# Nanobody swaps against a Microvirga DUF6894 domain-containing protein

Target, a DUF6894 domain-containing protein from Microvirga: MRRFYFDVLDGDSFTRDDEGLELEDLNAAEAMAVGAAAEIGQYNLPKRLSPEICVRVRDEQGEPVLSVAVAMTVRRKTCADA

Starting nanobody, numbered sequentially along the chain: EVQLLESGGGEVQPGGSLRLSCAASGFTSIINFDSWYRQAPGKQREWVSIIFRSGNTYYAESVKGRFTISRDNAKNTLYLQMSSLRAEDTAVYYCARTEFTLNDDNGFSIARYWGQGTLVTVKP

Folding the sequences together gives this model.
Amino acid sequence: MRRFYFDVLDGDSFTRDDEGLELEDLNAAEAMAVGAAAEIGQYNLPKRLSPEICVRVRDEQGEPVLSVAVAMTVRRKTCADA
Amino acid sequence: EVQLLESGGGEVQPGGSLRLSCAASGFTSIINFDSWYRQAPGKQREWVSIIFRSGNTYYAESVKGRFTISRDNAKNTLYLQMSSLRAEDTAVYYCARTEFTLNDDNGFSIARYWGQGTLVTVKP
């Protein structure tokens, strides 16, 4: 078992994970980070306060080991192109 | 306040099956995921499984193919279906929820909640 920490960056807002979660390996940590980023993005990206959500994973030594970013882009159709 | 209550533990013979439930109440966030942990006598608590709201699941190697995690969002209930049980699966099983709560300043708070545990005993 290894302990991983899942920090969240949403525009200027940064949330440090001080508790962490014991997981089997980096593959489990990646799956967790992907799931967390998708869940946070589903809720927060529609507010359009930030272009992306990033979940940054640190190990027990505090070393970054991966990050997952999710972004949303909206494009509107125009009536005429020049 | 978030409360988690496990049930479904008991005694079973090797090769048997049990289904654990975790009833949840008082949750304040829709950004969450659930997990199961276990602690055998004299050992450290270890991770068993995780389920995200999307339905994606992950398992510790020691339980892959034998345990299935699921969640009913409408009933706010987490399940662990255990099969092909072995003596080493004897432990107190805990459910846990991690929530991300939006602050007024567009930041997040991370909170983790634990149940009190339910005992599973696989007789030799």
């Amino acid at each position: 078992m290894r302990r991983f920490y899942f920090d969240v960056l949403d525009g200027d807002s940064f949330t440090r994970d001080d508790e962490g979660l014991e997981l089997e390996d980096l593959n489990a940590a990646e799956a967790m980070a992907v799931g967390a980023a998708a869940e946070i993005g589903q809720y927060n990206l529609p507010k359009r306060l930030s272009p992306e959500i990033c979940v940054r994973v640190r190990d027990e030594q505090g070393e970054p080991v991966l990050s997952v970013a999710v972004a949303m882009t909206v494009r509107r159709k125009t009536c005429a192109d020049a | 306040e978030v409360q988690l209550l496990e049930s479904g533990g008991g005694e079973v013979q090797p090769g048997g099956s049990l289904r654990l439930s975790c009833a949840a109440s008082g949750f304040t966030s829709i950004i969450n995921f659930d997990s199961w942990y276990r602690q055998a006598p004299g050992k450290q608590r270890e991770w068993v499984s995780i389920i995200f709201r999307s339905g994606n699941t992950y398992y510790a190697e020691s339980v892959k193919g034998r345990f299935t995690i699921s969640r009913d969002n409408a009933k706010n209930t987490l399940y662990l279906q255990m099969s092909s049980l072995r003596a080493e699966d004897t432990a107190v099983y805990y459910c846990a929820r991690t929530e991300f709560t939006l602050n007024d300043d567009n930041g997040f708070s991370i909170a983790r909640y634990w149940g009190q545990g339910t005992l599973v005993t696989v007789k030799p």

All structures and binding effects described here are computed predictions, not experimental measurements.

## Step 1: isoleucine 31 to arginine, arginine 53 to methionine, serine 109 to threonine

Predicted binding for this triple swap versus the reference, the starting nanobody: worse. The swaps span the binding loops CDR1, CDR2 and CDR3. Neither design has a reliable placement on the target, so contacts cannot explain the loss.

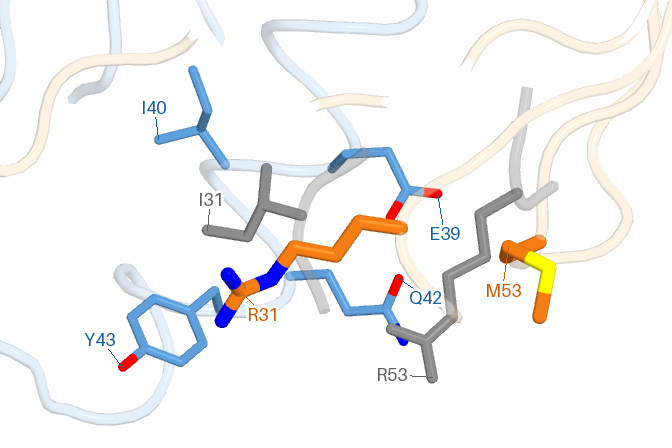
Isoleucine 31 to arginine and arginine 53 to methionine, with old side chains gray, new ones orange, and target Glu39, Ile40, Gln42 and Tyr43 blue. The close-ups each come from a single predicted structure, whose polar contacts are dashed; some don't hold up in repeat predictions, and the text doesn't count them.

## Step 2: isoleucine 110 to arginine

Binding is computed for the Arg110 variant, and the result is a loss relative to the reference. A long, charged side chain replaces a hydrophobic one in CDR3, but its partners are uncertain.

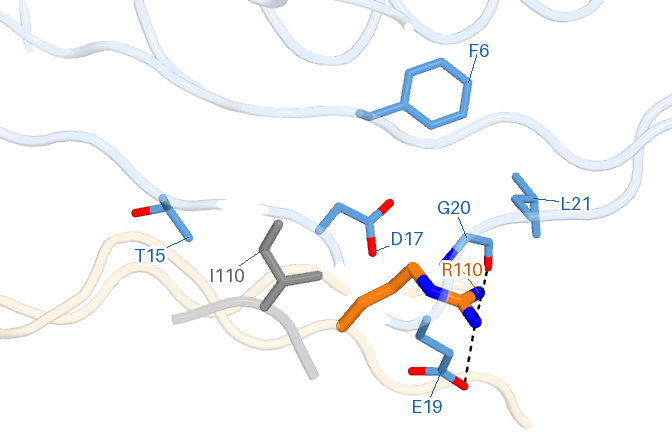
Isoleucine 110 to arginine, with target Phe6, Thr15, Asp17 and Glu19.

## Step 3: tyrosine 58 to phenylalanine

When this swap is modeled, the complex is destabilized. CDR2 loses a hydroxyl, though without a dependable pose no particular hydrogen bond can be blamed.

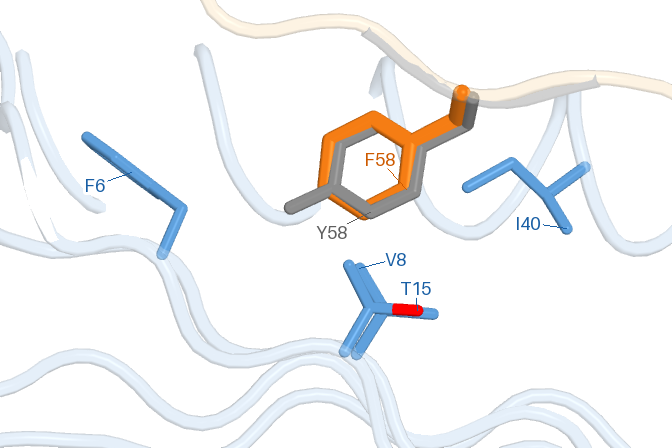
Tyrosine 58 to phenylalanine, the old binder overlaid on the new pose, with target Phe6, Val8, Thr15 and Ile40.

## Step 4: phenylalanine 33 to methionine

Predicted affinity after this swap stands about level with the reference. In CDR1, Met33 rests against the target's helical Met32 and Ala36, a plausible hydrophobic match that brings no clear gain. The swap is not kept.

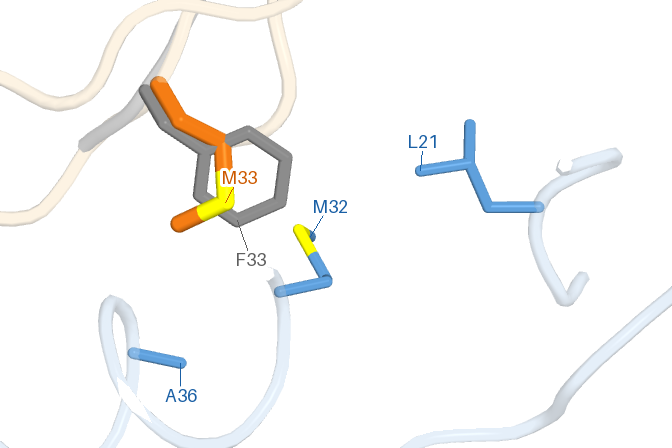
Phenylalanine 33 to methionine, with target Leu21, Met32 and Ala36.

## Step 5: isoleucine 110 to valine

With Val110, the binder is expected to lose affinity relative to the reference. The side chain is one carbon smaller, but the binding geometry is too uncertain to show why that matters.

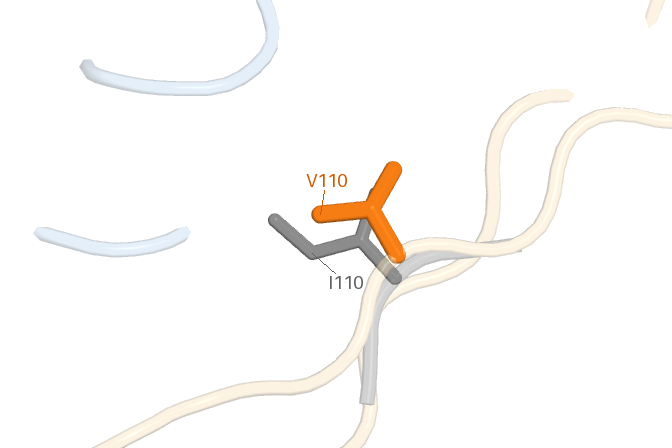
Isoleucine 110 to valine, the old binder overlaid on the new pose, with no target residue near enough to draw.

## Step 6: glycine 107 to tyrosine

According to the model, Tyr107 leaves binding essentially unaffected. Adding a ring here in CDR3 does not settle the pose, and the starting nanobody remains the reference.

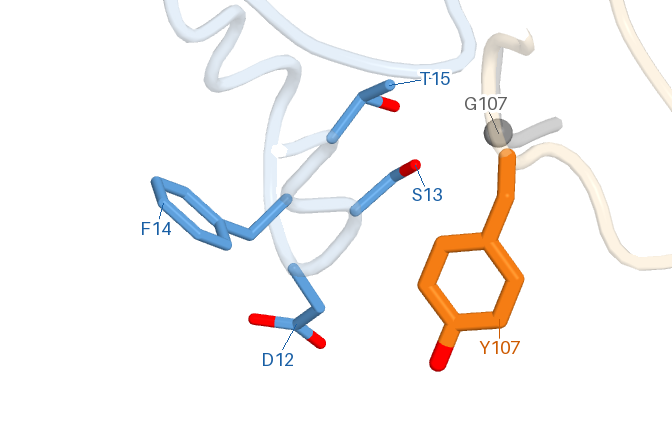
Glycine 107 to tyrosine, with target Asp12, Ser13, Phe14 and Thr15.

## Step 7: phenylalanine 108 to tryptophan

Predicted binding with Trp108 versus the reference: better. A defined pose emerges, with this CDR3 residue lying against the target's strand residues Val8, Asp10 and Thr15 and helix residues Ile40 and Asn44. Its side chain hydrogen-bonds to Asp10, and its backbone to Thr15.

The larger indole probably spans strand and helix better, while supplying an NH donor that phenylalanine lacks. This variant becomes the reference.

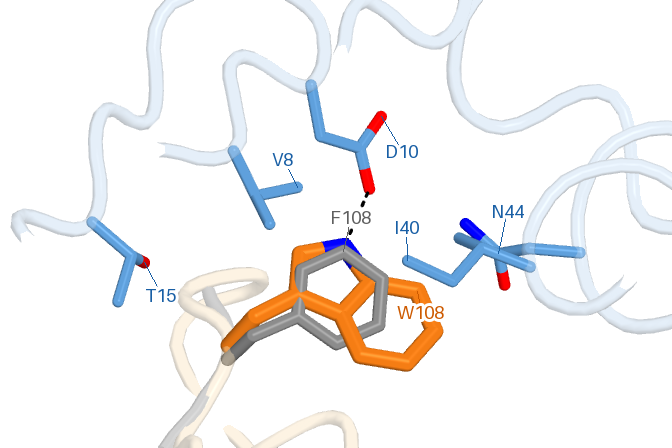
Phenylalanine 108 to tryptophan, with target Val8, Asp10, Thr15, Ile40 and Asn44.

## Step 8: isoleucine 31 to lysine, phenylalanine 33 to glutamate, leucine 102 to arginine, tryptophan 108 to asparagine

Binding is computed for this variant, and the result is a large loss relative to the reference. Previously, binder Ile31 lies against target Glu39, Ile40 and Tyr43, Phe33 meets target Met32, and Leu102 grazes target Asp10 and Asn44. With these and Trp108 made polar or charged, the pose becomes unreliable. Lost hydrophobic packing is a likely cause, though no swap is isolated.

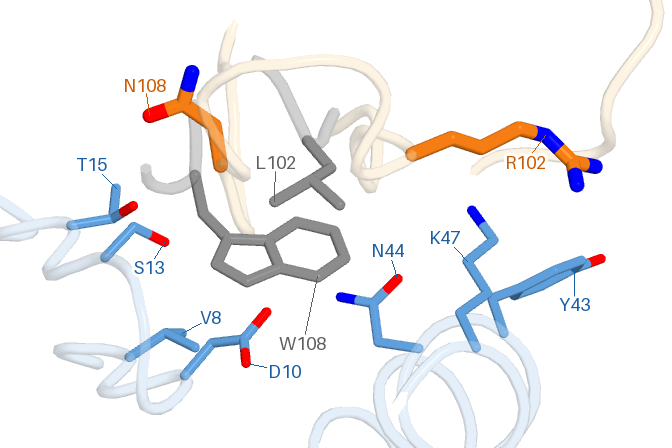
Tryptophan 108 to asparagine and leucine 102 to arginine, with target Val8, Asp10, Thr15, Tyr43 and Asn44.

## Step 9: phenylalanine 52 to isoleucine, leucine 102 to aspartate, tryptophan 108 to methionine

When these swaps are modeled, the complex is destabilized. The binder gives up Trp108 and the Phe52 ring that covers target Ala31, Met32 and Gly35, and its placement is again uncertain. Asp102 might also repel target Asp10, but the effects cannot be separated.

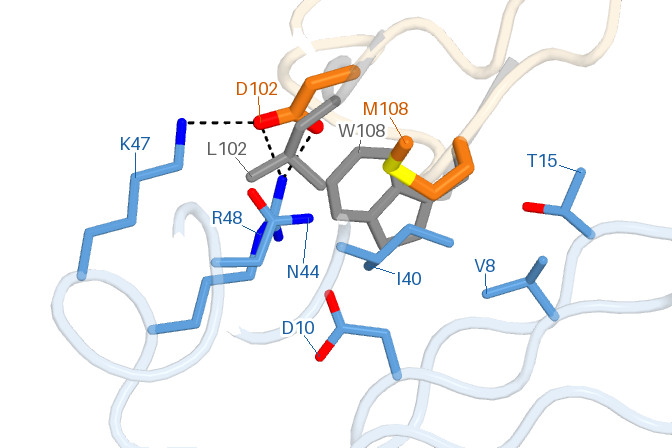
Tryptophan 108 to methionine and leucine 102 to aspartate, with target Val8, Asp10, Ile40 and Asn44.

## Step 10: glycine 107 to threonine

Predicted affinity with Thr107 stands above that of the reference, and the swap is kept. Glycine brushes target Ser13 and Thr15, and threonine only Ser13, so contacts do not explain the gain. Threonine may restrain the loop beside Trp108, although tyrosine gives no benefit in the earlier Phe108 background.

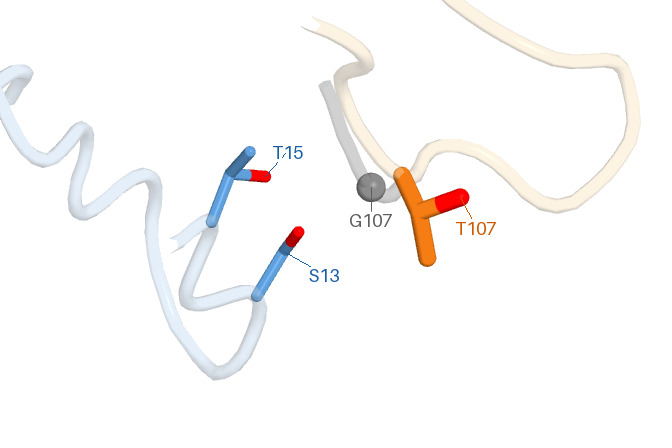
Glycine 107 to threonine, with target Ser13 and Thr15.

## Step 11: isoleucine 30 to proline, arginine 53 to glutamine, threonine 98 to isoleucine, arginine 112 to tyrosine

After these swaps, the binder is expected to gain affinity over the reference, and all are carried forward. Pro30 retains the contact with target Tyr43. Gln53 and Ile98 turn glancing contacts into packing against target Glu39 and Leu21, respectively. Tyr112 trades a salt bridge with target Asp17 for a hydrogen bond and packing, still covering target Glu19, Gly20 and Leu21.

Elsewhere, binder Phe33 extends along the target helix, while Ile50 leaves target Met32 and Ser54 loses its backbone hydrogen bond to target Glu39. Closer packing may outweigh these losses, but no single swap can be credited.

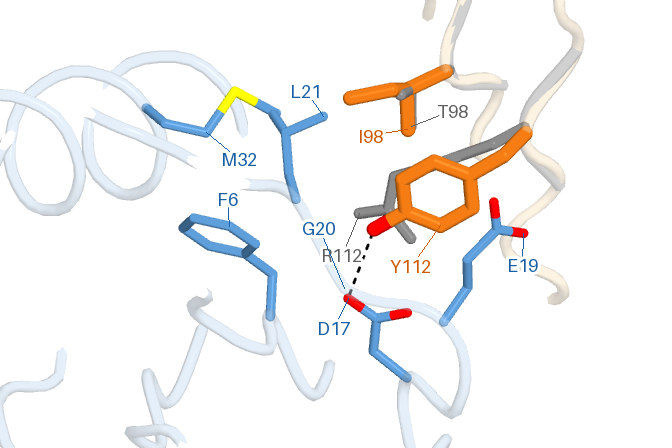
Arginine 112 to tyrosine and threonine 98 to isoleucine, with target Asp17, Glu19, Gly20 and Leu21.

## Step 12: aspartate 34 to methionine, asparagine 106 to glycine

According to the model, this pair decreases binding. Binder position 34 has no persistent target contact either way. Asn106 skims target Ser13 and Leu49, whereas Gly106 makes a backbone hydrogen bond to Ser13. Binder Ser54 regains its bond to target Glu39, but Phe100 loses target Met32. Glycine may loosen CDR3, though it is not tested alone.

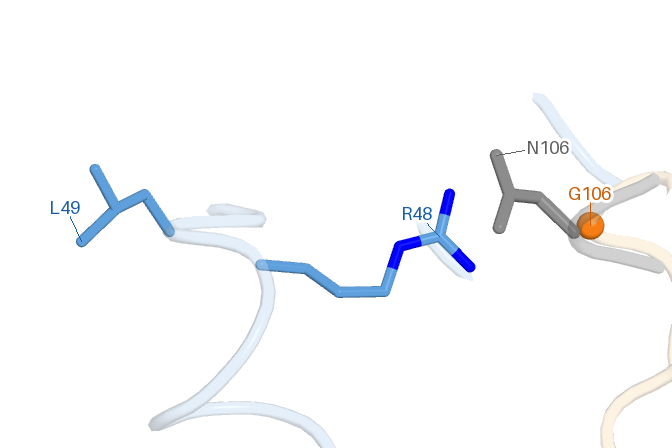
Asparagine 106 to glycine, with target Arg48 and Leu49.

## Step 13: phenylalanine 33 to proline

Predicted binding with Pro33 versus the reference: worse. Phenylalanine covers target Met32, Gly35, Ala36 and Glu39, while proline scarcely reaches Glu39. New packing by binder Phe52 on target Glu39 and Ile98 on target Met32 apparently fails to compensate in this background.

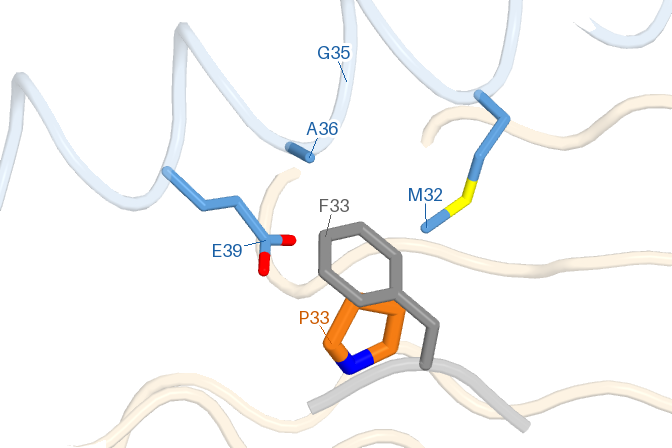
Phenylalanine 33 to proline, with target Met32, Gly35, Ala36 and Glu39.

## Step 14: phenylalanine 33 to proline, aspartate 34 to methionine

Binding is computed for the double swap, and the result is a gain over the reference, so both are kept. Pro33 only grazes target Met32, and Met34 has no lasting target contact. Target Glu39 gains packing from binder Phe52 and a backbone hydrogen bond from Ser54, but loses packing from Gln53. Phe52 also leaves target Ala31.

Compared with step 13, adding Met34 turns a loss into a gain, although it also appears in the losing pair of step 12. The contacts do not clearly explain this; the two neighbors may reshape CDR1 together.

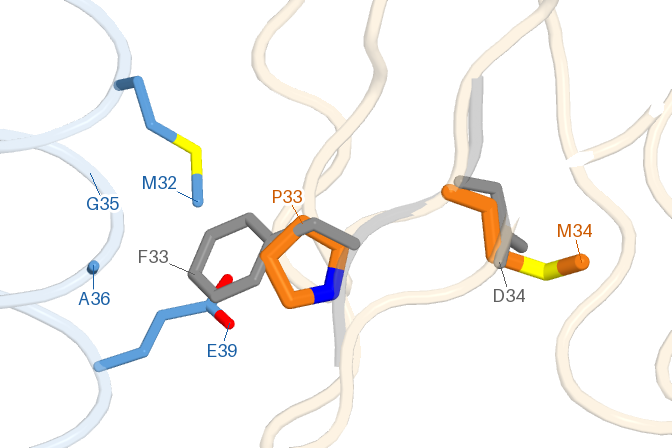
Phenylalanine 33 to proline and aspartate 34 to methionine, with target Met32, Gly35, Ala36 and Glu39.

## Step 15: threonine 57 to alanine, tyrosine 58 to histidine, asparagine 103 to leucine

When these swaps are modeled, the complex is stabilized, and the variant becomes the reference. His58 meets target Ala31 as tyrosine does, while positions 57 and 103 still lack stable target contacts.

The benefit may be indirect and cannot be assigned to one swap. Binder Leu102 now rests on target Tyr43 and Asn44, and the backbone of binder Asp105 hydrogen-bonds to Asn44, although Trp108 loses its packing against target Thr15.

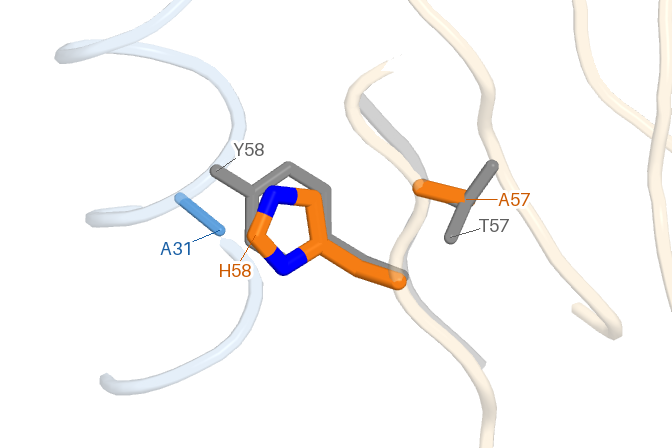
Tyrosine 58 to histidine and threonine 57 to alanine, with target Ala31.

## Step 16: isoleucine 110 to histidine

Predicted affinity with His110 stands below that of the reference. Isoleucine sits against target Thr15 and Asp17. Histidine keeps the Asp17 contact and adds hydrogen bonds to it and to the target's Phe6 backbone. However, it leaves Thr15, and binder Leu102 loses target Tyr43 and Asn44. The new bonds seem not to repay the lost packing.

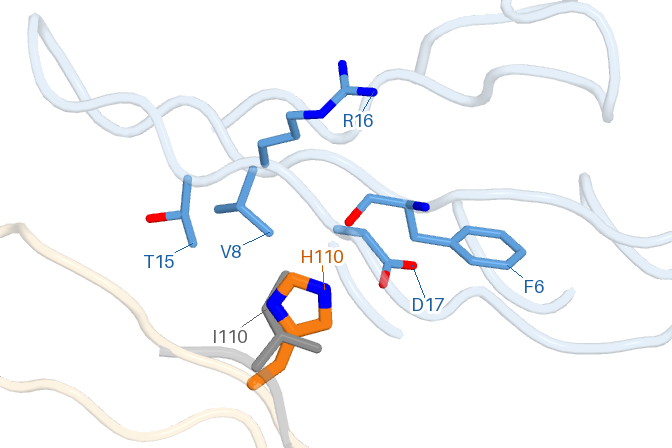
Isoleucine 110 to histidine, with target Phe6, Thr15 and Asp17.

## What the predictions favor

The best design comes from step 15 and also carries the swaps of steps 7, 10, 11 and 14. It is predicted to bind far better than the start, with a confidently modeled interface.

Final nanobody: EVQLLESGGGEVQPGGSLRLSCAASGFTSPINPMSWYRQAPGKQREWVSIIFQSGNAHYAESVKGRFTISRDNAKNTLYLQMSSLRAEDTAVYYCARIEFTLLDDNTWSIAYYWGQGTLVTVKP

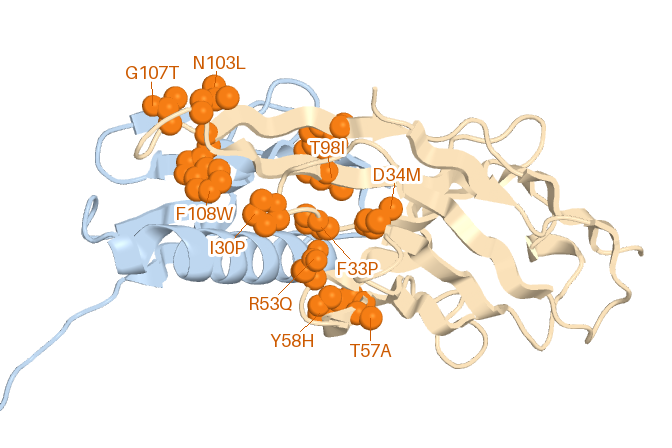
The whole final complex, with the target pale blue, the binder pale orange and side chains that differ from the start as orange spheres.

The predictions favor a CDR3 that fits large hydrophobic side chains against the target's strands and helix. Binder Trp108 has the clearest support, combining packing on target Val8 and Ile40 with a hydrogen bond to Asp10. Binder Phe100 and Leu102 extend the helix coverage, while the small polar Asn106 and Thr107 hydrogen-bond around target Ser13. Ile110 is preferred over arginine, valine and histidine, suggesting that both size and hydrophobicity matter. Binder Ile98 and Tyr112 cover target Leu21, with the tyrosine also bonding to Asp17.

Along the target helix, the favored design offers nonpolar Pro30, Ile31 and Phe52, plus CDR2 backbone hydrogen bonds to target Glu39. The binder's framework aromatics Tyr37 and Trp47, never varied, cover target Leu21 through Glu24.

The predictions disfavor replacing several hydrophobic contact residues with polar or charged ones, and trading packing for extra hydrogen bonds at position 110. They favor Pro33 together with Met34, but not on its own.